User: An exposed phenylalanine, just past a lysine-rich loop, marks this site on Helicobacter pylori adenine phosphoribosyltransferase.

The target is: MNETLKEELLQSIREVKDYPKKGILFKDITTLLNYPKLFNKLIDTLKKRYLALNIDFIVGIEARGFILGSALAYALGVGFVPVRKKGKLPAHTLSQSYSLEYGSDSIEIHSDAFRGIKGVRVVLIDDLLATGGTALASLELIKALQAECIEACFLIGLKELPGIQLLEERVKTFCLLEC

The starting minibinder is: QNIRYKVHVTRWRDKRGRIKYVVEVEMTDDDGNSDIGIGKVTSSFDEALRIAERVSRELGNVPIFFHRL

Folding the sequences together gives this model.
Amino acid sequence: MNETLKEELLQSIREVKDYPKKGILFKDITTLLNYPKLFNKLIDTLKKRYLALNIDFIVGIEARGFILGSALAYALGVGFVPVRKKGKLPAHTLSQSYSLEYGSDSIEIHSDAFRGIKGVRVVLIDDLLATGGTALASLELIKALQAECIEACFLIGLKELPGIQLLEERVKTFCLLEC
Amino acid sequence: QNIRYKVHVTRWRDKRGRIKYVVEVEMTDDDGNSDIGIGKVTSSFDEALRIAERVSRELGNVPIFFHRL
């Protein structure tokens, strides 16, 4: 991907200062998603990256990883598998907790997410990599289903935060944009 | 539509070994869709705590979670 396209993608992402409260910055990707030419270029870039890697499924983390992940899965002609917070997926699921100082939170994947096939090759996708907790937990779910996560893919990685380094200790990590 | 908030304070060591903190706000809708807003990175625990407590209070005394990486 050329540097001009990276600049266009980054500029298309709305930064909402002081949302929900003062001192908090929210990165809103809807202004990229609703711009057809940029959205198409984004998905085409990811398609070109993964087309030759024999990917069997795209695993997307709720909620914006569903948007990017389903579009990429369609573009590659592969299946899409969601990861959600505990209790949001119907049917039989596997759960993985990630540690919180005052308790734990959990995410889940369907126990039949890969249709009972072991050794499938998957890409994990989300829009933002910040501190990395949900992504790390998602890797454990993928491992528990005996699948191989080839790469963890993010639209935006925050260089000042620890998520990139933590994920690189586990899996090849790709951030299309680094801020 | 109802938005549920959680405030997170995360502590880690940066590449130079210095202790850092960040405040994040998790926003979850009734369908379970989550988003996150990112606060300032600081080396001051007191500053991180002040931000987290203020944001929690302004959002209706929502829970604050602490994480150590």
């Amino acid at each position: 991907m050329n540097e001009t396209l990276k600049e266009e993608l980054l500029q298309s992402i709305r930064e909402v200062k002081d949302y929900p409260k003062k001192g908090i910055l929210f990165k809103d990707i809807t202004t990229l998603l609703n711009y057809p030419k940029l959205f198409n270029k984004l998905i085409d870039t990811l398609k070109k990256r993964y087309l030759a890697l024999n990917i069997d499924f795209i695993v997307g983390i709720e909620a914006r990883g569903f948007i990017l992940g389903s579009a990429l899965a369609y573009a590659l002609g592969v299946g899409f598998v969601p990861v959600r917070k505990k209790g949001k997926l119907p049917a039989h699921t596997l759960s993985q907790s990630y540690s919180l100082e005052y308790g734990s939170d959990s995410i889940e994947i369907h126990s039949d997410a890969f249709r009972g096939i072991k050794g499938v090759r998957v890409v994990l996708i989300d829009d933002l990599l910040a501190t990395g907790g949900t992504a790390l937990a998602s890797l454990e779910l993928i491992k528990a289903l005996q699948a191989e996560c080839i790469e963890a893919c993010f639209l935006i990685g925050l260089k000042e935060l620890p998520g990139i380094q933590l994920l690189e200790e586990r899996v090849k990590t790709f951030c299309l944009l680094e801020c | 539509q109802n938005i549920r908030y959680k405030v997170h304070v995360t502590r880690w060591r940066d590449k130079r070994g210095r202790i850092k903190y960040v405040v994040e706000v998790e926003m979850t809708d009734d369908d379970g869709n989550s988003d996150i807003g990112i606060g300032k990175v600081t080396s001051s625990f007191d500053e991180a705590l002040r931000i987290a407590e203020r944001v929690s209070r302004e959002l209706g005394n929502v829970p604050i979670f602490f994480h150590r990486l």

How do they meet?

Reply: Each effect reflects how a model rates the interface, so structures and outcomes alike are computed, not measured. The binder's third strand pairs with the backbone of target Leu25, beside that phenylalanine, Phe26. Its helix lies against the target loop from Pro20 to Ile24, and its sheet covers target Leu161 and Pro162. Each candidate is compared with the template, the best design so far.

User: What do Asn33Asp, Lys40Pro and Arg68Ile do?

Reply: This candidate scores above the start and becomes the template. On the third strand, Asp33 still touches target Ala63 and adds a salt bridge to Arg84, despite the target's acidic Glu62 nearby. Binder positions 40 and 68 make little or no contact, so the bridge is a plausible but unisolated cause.

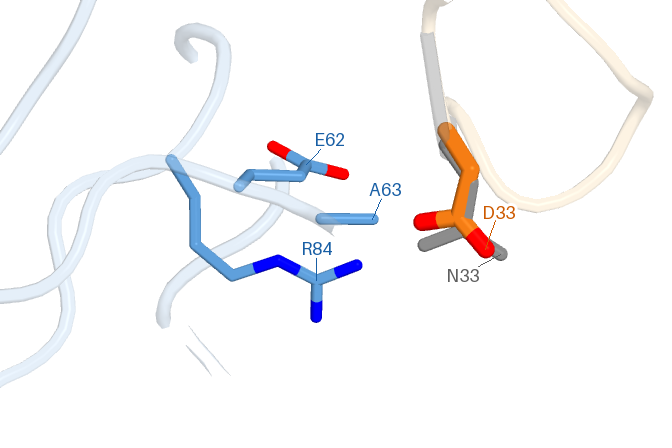
Asn33Asp is shown with the old side chain gray, the new one orange, and target Glu62, Ala63 and Arg84 blue. Only one of the repeated predictions is pictured each time, with dashes for its possible hydrogen bonds; the description keeps to bonds found in a majority of the models.

User: What about Gly37Met, Pro40Glu and Arg54Trp?

Reply: The calculation strongly disfavors them. The binder cannot be placed reliably, so its new contacts are unknown. Gly37 lies close to target Ile24, Leu25 and Phe26, where methionine may not fit, and tryptophan may forfeit the hydrogen bond from helix residue Arg54 to target Lys22.

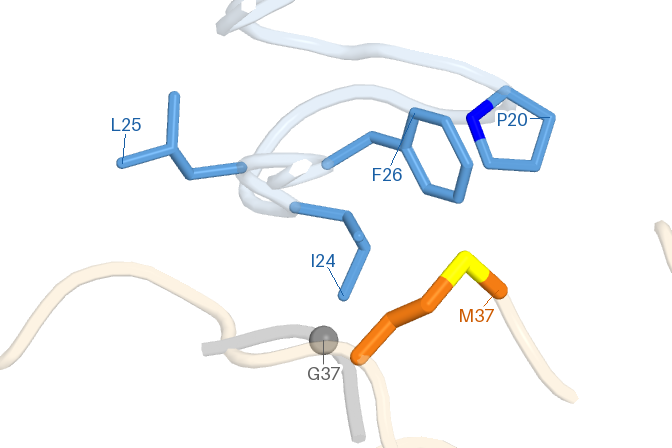
Gly37Met is shown with target Pro20, Ile24, Leu25 and Phe26.

User: And Asp30Phe, Asp31Phe and Gly39Tyr?

Reply: These loop substitutions score far below the template. Position 30 stays uninvolved, while 31 loses a backbone hydrogen bond with target Lys88. Tyr39 gains contacts along target Lys22 to Ile24, but binder Tyr5 and Val25 leave target Pro20, suggesting that the added bulk displaces the sheet.

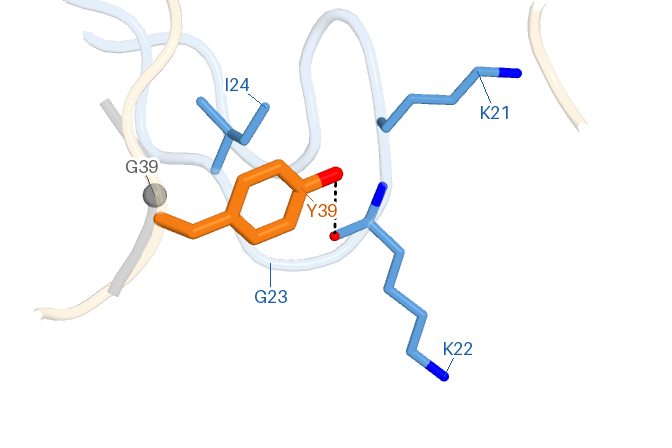
Gly39Tyr appears beside target Lys21 through Ile24.

User: How do Asp33Phe, Ser34Asp and Leu69Val fare?

Reply: They score level with the template, which stays. Phe33 gives up the bridge to target Arg84, while Asp34 replaces a hydrogen bond to target Lys85 with bridges to Lys85 and Lys88. The shorter terminal Val69 loses target Pro162. Gains and losses may cancel.

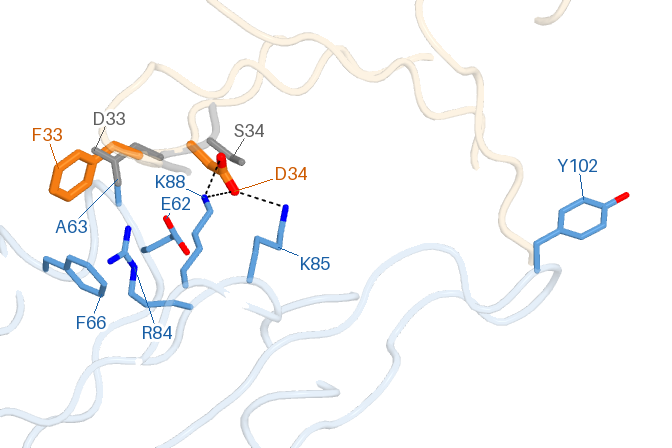
Ser34Asp and Asp33Phe are drawn with target residues including Glu62, Arg84, Lys85 and Lys88.

User: What does Met27Arg do?

Reply: It is computed to be favorable and is carried forward. On the second strand, methionine touches target Tyr19, Pro20 and Phe26. Arginine lets go of the proline, keeps both rings and hydrogen-bonds to Tyr19. Its long stem and polar tip apparently suit this aromatic patch.

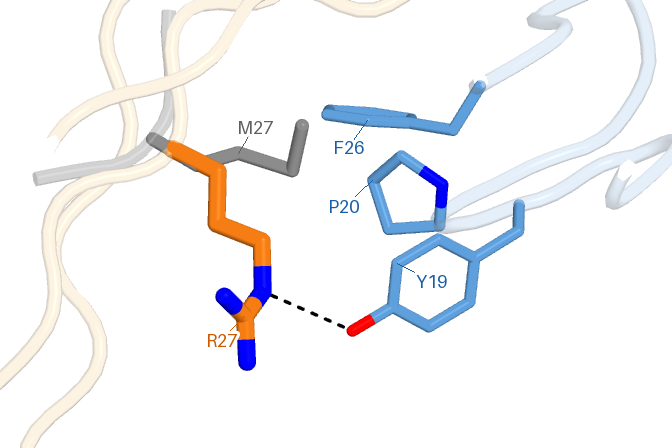
Met27Arg is shown with target Tyr19, Pro20 and Phe26.

User: What about Arg27Tyr, Ser34Thr and Val55Tyr?

Reply: This is expected to be a much weaker binder. Tyr27 keeps target Phe26 but loses Tyr19, and Thr34 loses a backbone hydrogen bond with target Arg64. In the helix, Tyr55 bonds to the backbone of target Lys22 while binder Arg54 stops doing so. The damage may be shared.

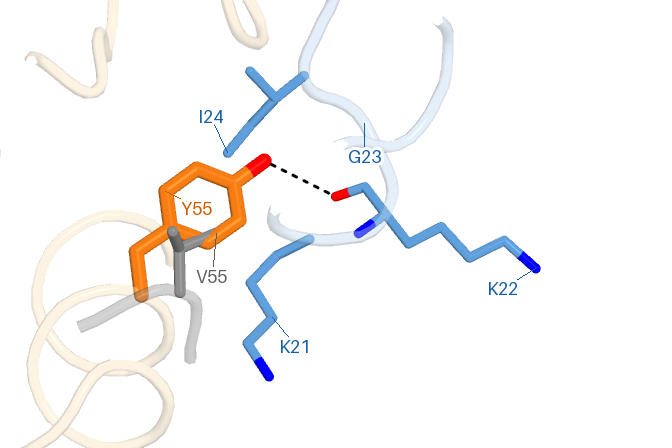
Val55Tyr appears with target Lys21 through Ile24.

User: And Asp46Arg?

Reply: The calculation is indifferent, so the template stands. Neither side chain at this helix position makes lasting contact with the target, which probably explains why reversing the charge matters so little.

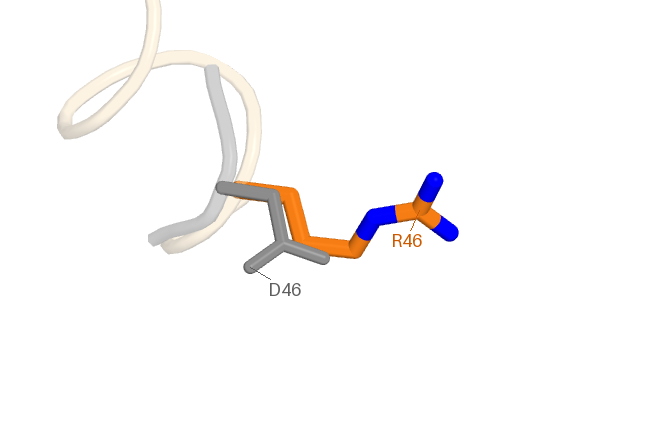
Asp46Arg is shown with no target residue close enough to draw.

User: How about Arg27Met, Ser34Asp and Leu69Val?

Reply: The candidate scores below the template. Met27 regains target Pro20 but loses the hydrogen bond to Tyr19. Asp34 bridges to target Lys85, and Val69 keeps the leucine's partners. Since arginine alone outscores methionine at 27, that reversal is the likeliest cost.

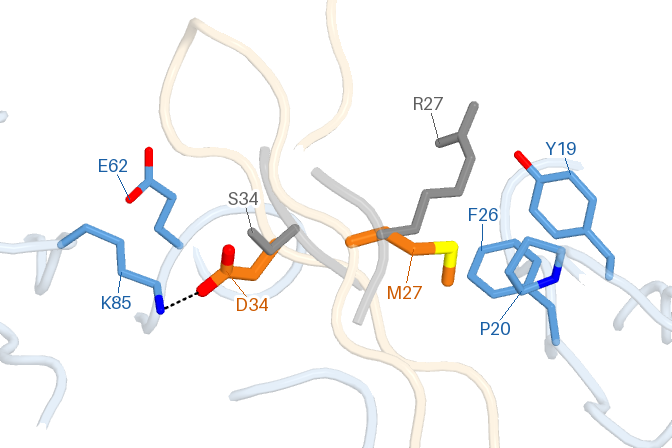
Arg27Met and Ser34Asp are drawn with target Tyr19, Pro20, Phe26, Glu62 and Lys85.

User: What do His8Phe, Arg54Ile and Val55Met do?

Reply: Together they are computed to be highly unfavorable. Phe8, on the first strand, settles against target Leu100, and Met55 retains target Lys21 and Ile24. Isoleucine cannot supply the side-chain hydrogen bond from 54 to the backbone of target Lys22, a loss that may contribute.

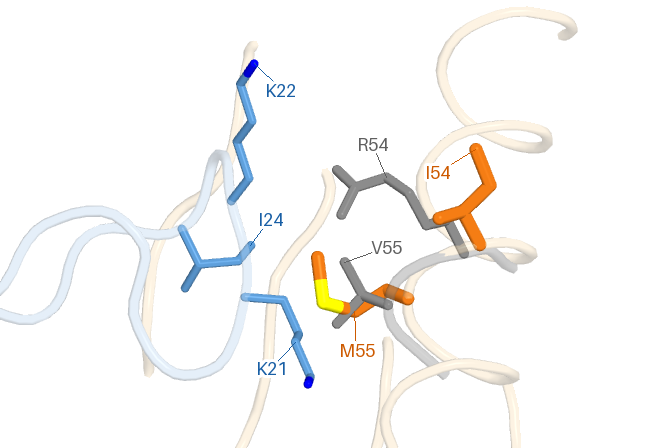
Val55Met and Arg54Ile are shown with target Lys21, Lys22 and Ile24.

User: And Trp12Glu, Val41Asn and His67Asn?

Reply: They score far below the template, and no dependable complex emerges. In the template, these positions rest respectively against target Leu161 and Pro162, Glu160, and Leu100. Putting a charge where tryptophan covers a hydrophobic patch is probably costly, though the effects cannot be separated.

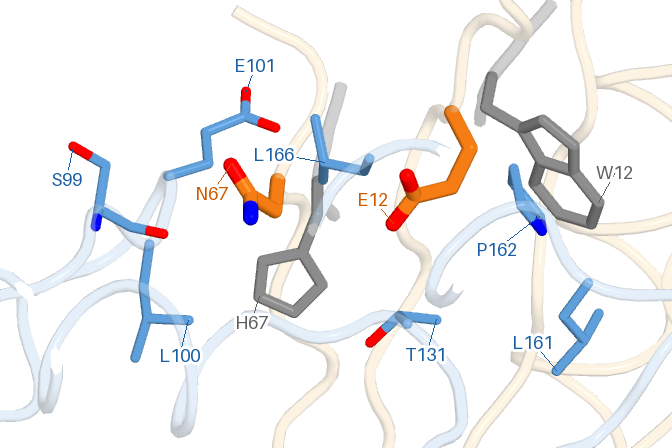
Trp12Glu and His67Asn appear with target residues including Ser99, Leu100, Leu161 and Pro162.

User: What about Phe65Leu?

Reply: Predicted binding is about the same, and the template is retained. This fourth-strand residue leaves target Tyr102 and only grazes Ser104, while binder His67 slips off target Leu100. Those contacts seem dispensable here.

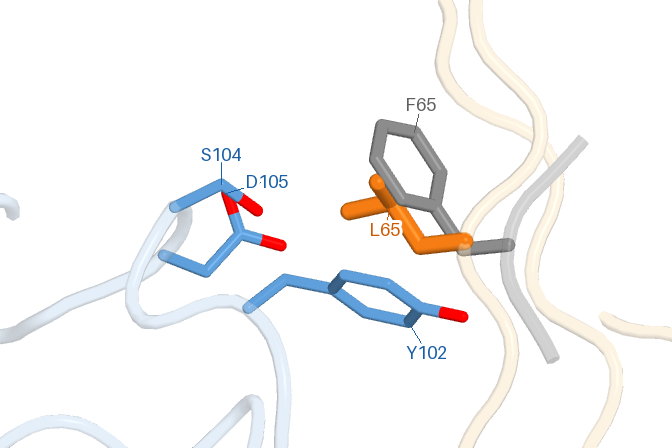
Phe65Leu is drawn with target Tyr102, Ser104 and Asp105.

User: How do Arg27Tyr, Ser34Glu and Ile64Val fare?

Reply: They are heavily disfavored by the calculation. Tyr27 holds neither target Tyr19 nor Phe26. Glu34 keeps its backbone bond with target Arg64 but brings negative charge near target Glu62, and position 64 remains marginal. Both candidates with Tyr27 fall sharply, hinting that a rigid ring replaces arginine poorly.

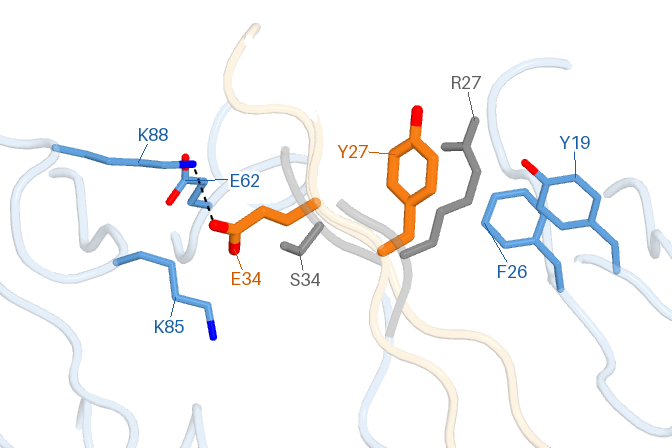
Ser34Glu and Arg27Tyr are shown with target Tyr19, Phe26, Glu62, Lys85 and Lys88.

User: And Gly37Tyr, Ile38Trp and Gly39Tyr?

Reply: A far weaker binder is expected. Both tyrosines gain contacts around target Ile24, but Trp38 loses the backbone pairing with target Leu25 and the contact with Leu161. Binder Tyr5 and Val25 also leave target Pro20. The large rings probably wedge the paired strands apart.

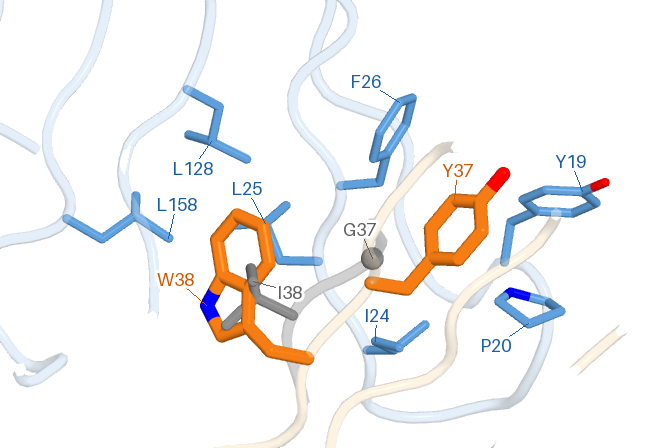
Ile38Trp and Gly37Tyr appear with target residues including Ile24, Leu25, Phe26 and Leu158.

User: What about Glu24Met, Ile38Val and Ile51Leu?

Reply: The calculation favors this candidate, making it the template. On the second strand, Met24 rests against target Thr131, which the glutamate only brushes. Val38 loses target Leu158 but preserves Leu161 and the Leu25 pairing. Leu51 skims the target loop from the helix, and binder Ile36 gains target Leu128. Better nonpolar fit may explain the gain, though no single substitution can be credited.

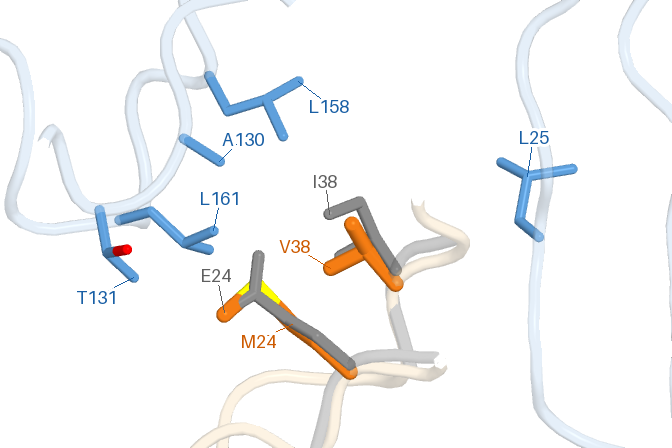
Ile38Val and Glu24Met are drawn with target Leu25, Ala130, Thr131, Leu158 and Leu161.

User: What do Arg54Glu, Val55Leu and Glu58Asp do?

Reply: They score below the template. Leu55 and Asp58 keep their predecessors' partners, but Glu54 loses target Lys22, and binder Ile36 leaves target Leu128. An acid near lysines might look attractive, yet arginine bonds to the backbone there, a donor role that glutamate cannot fill.

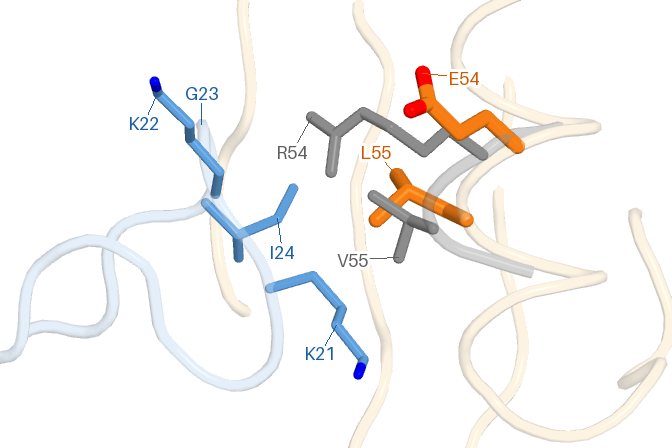
Val55Leu and Arg54Glu are shown with target Lys21 through Ile24.

User: Which design is best overall?

Reply: The one carrying Glu24Met, Met27Arg, Asn33Asp, Ile38Val, Lys40Pro, Ile51Leu and Arg68Ile. It scores far above the start, with a confidently predicted interface.

Its sequence is: QNIRYKVHVTRWRDKRGRIKYVVMVERTDDDGDSDIGVGPVTSSFDEALRLAERVSRELGNVPIFFHIL

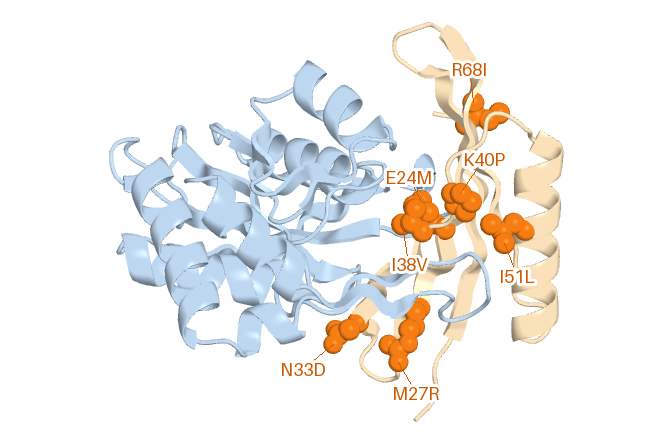
The final complex shows the target pale blue and the binder pale orange, with side chains that differ from the start as orange spheres.

User: What does this target want from a binder?

Reply: The predictions favor a strand paired with target Leu25, with valine or isoleucine at binder position 38 and glycines on either side. The clearest preference is arginine at 27, against target Tyr19 and Phe26.

Evidence from combined substitutions also supports Arg54 bonding to the backbone of target Lys22, Trp12 covering target Leu161 and Pro162, and a nonpolar Met24 beside target Thr131. Small polar residues seem to suit binder positions 33 and 34, although the Asp33 salt bridge is absent from the final model.

The predictions argue against bulk at binder positions 37 to 39, tyrosine at 27, and replacing Arg54 or Trp12. New local contacts appear to be worth little when they dislodge the existing interface.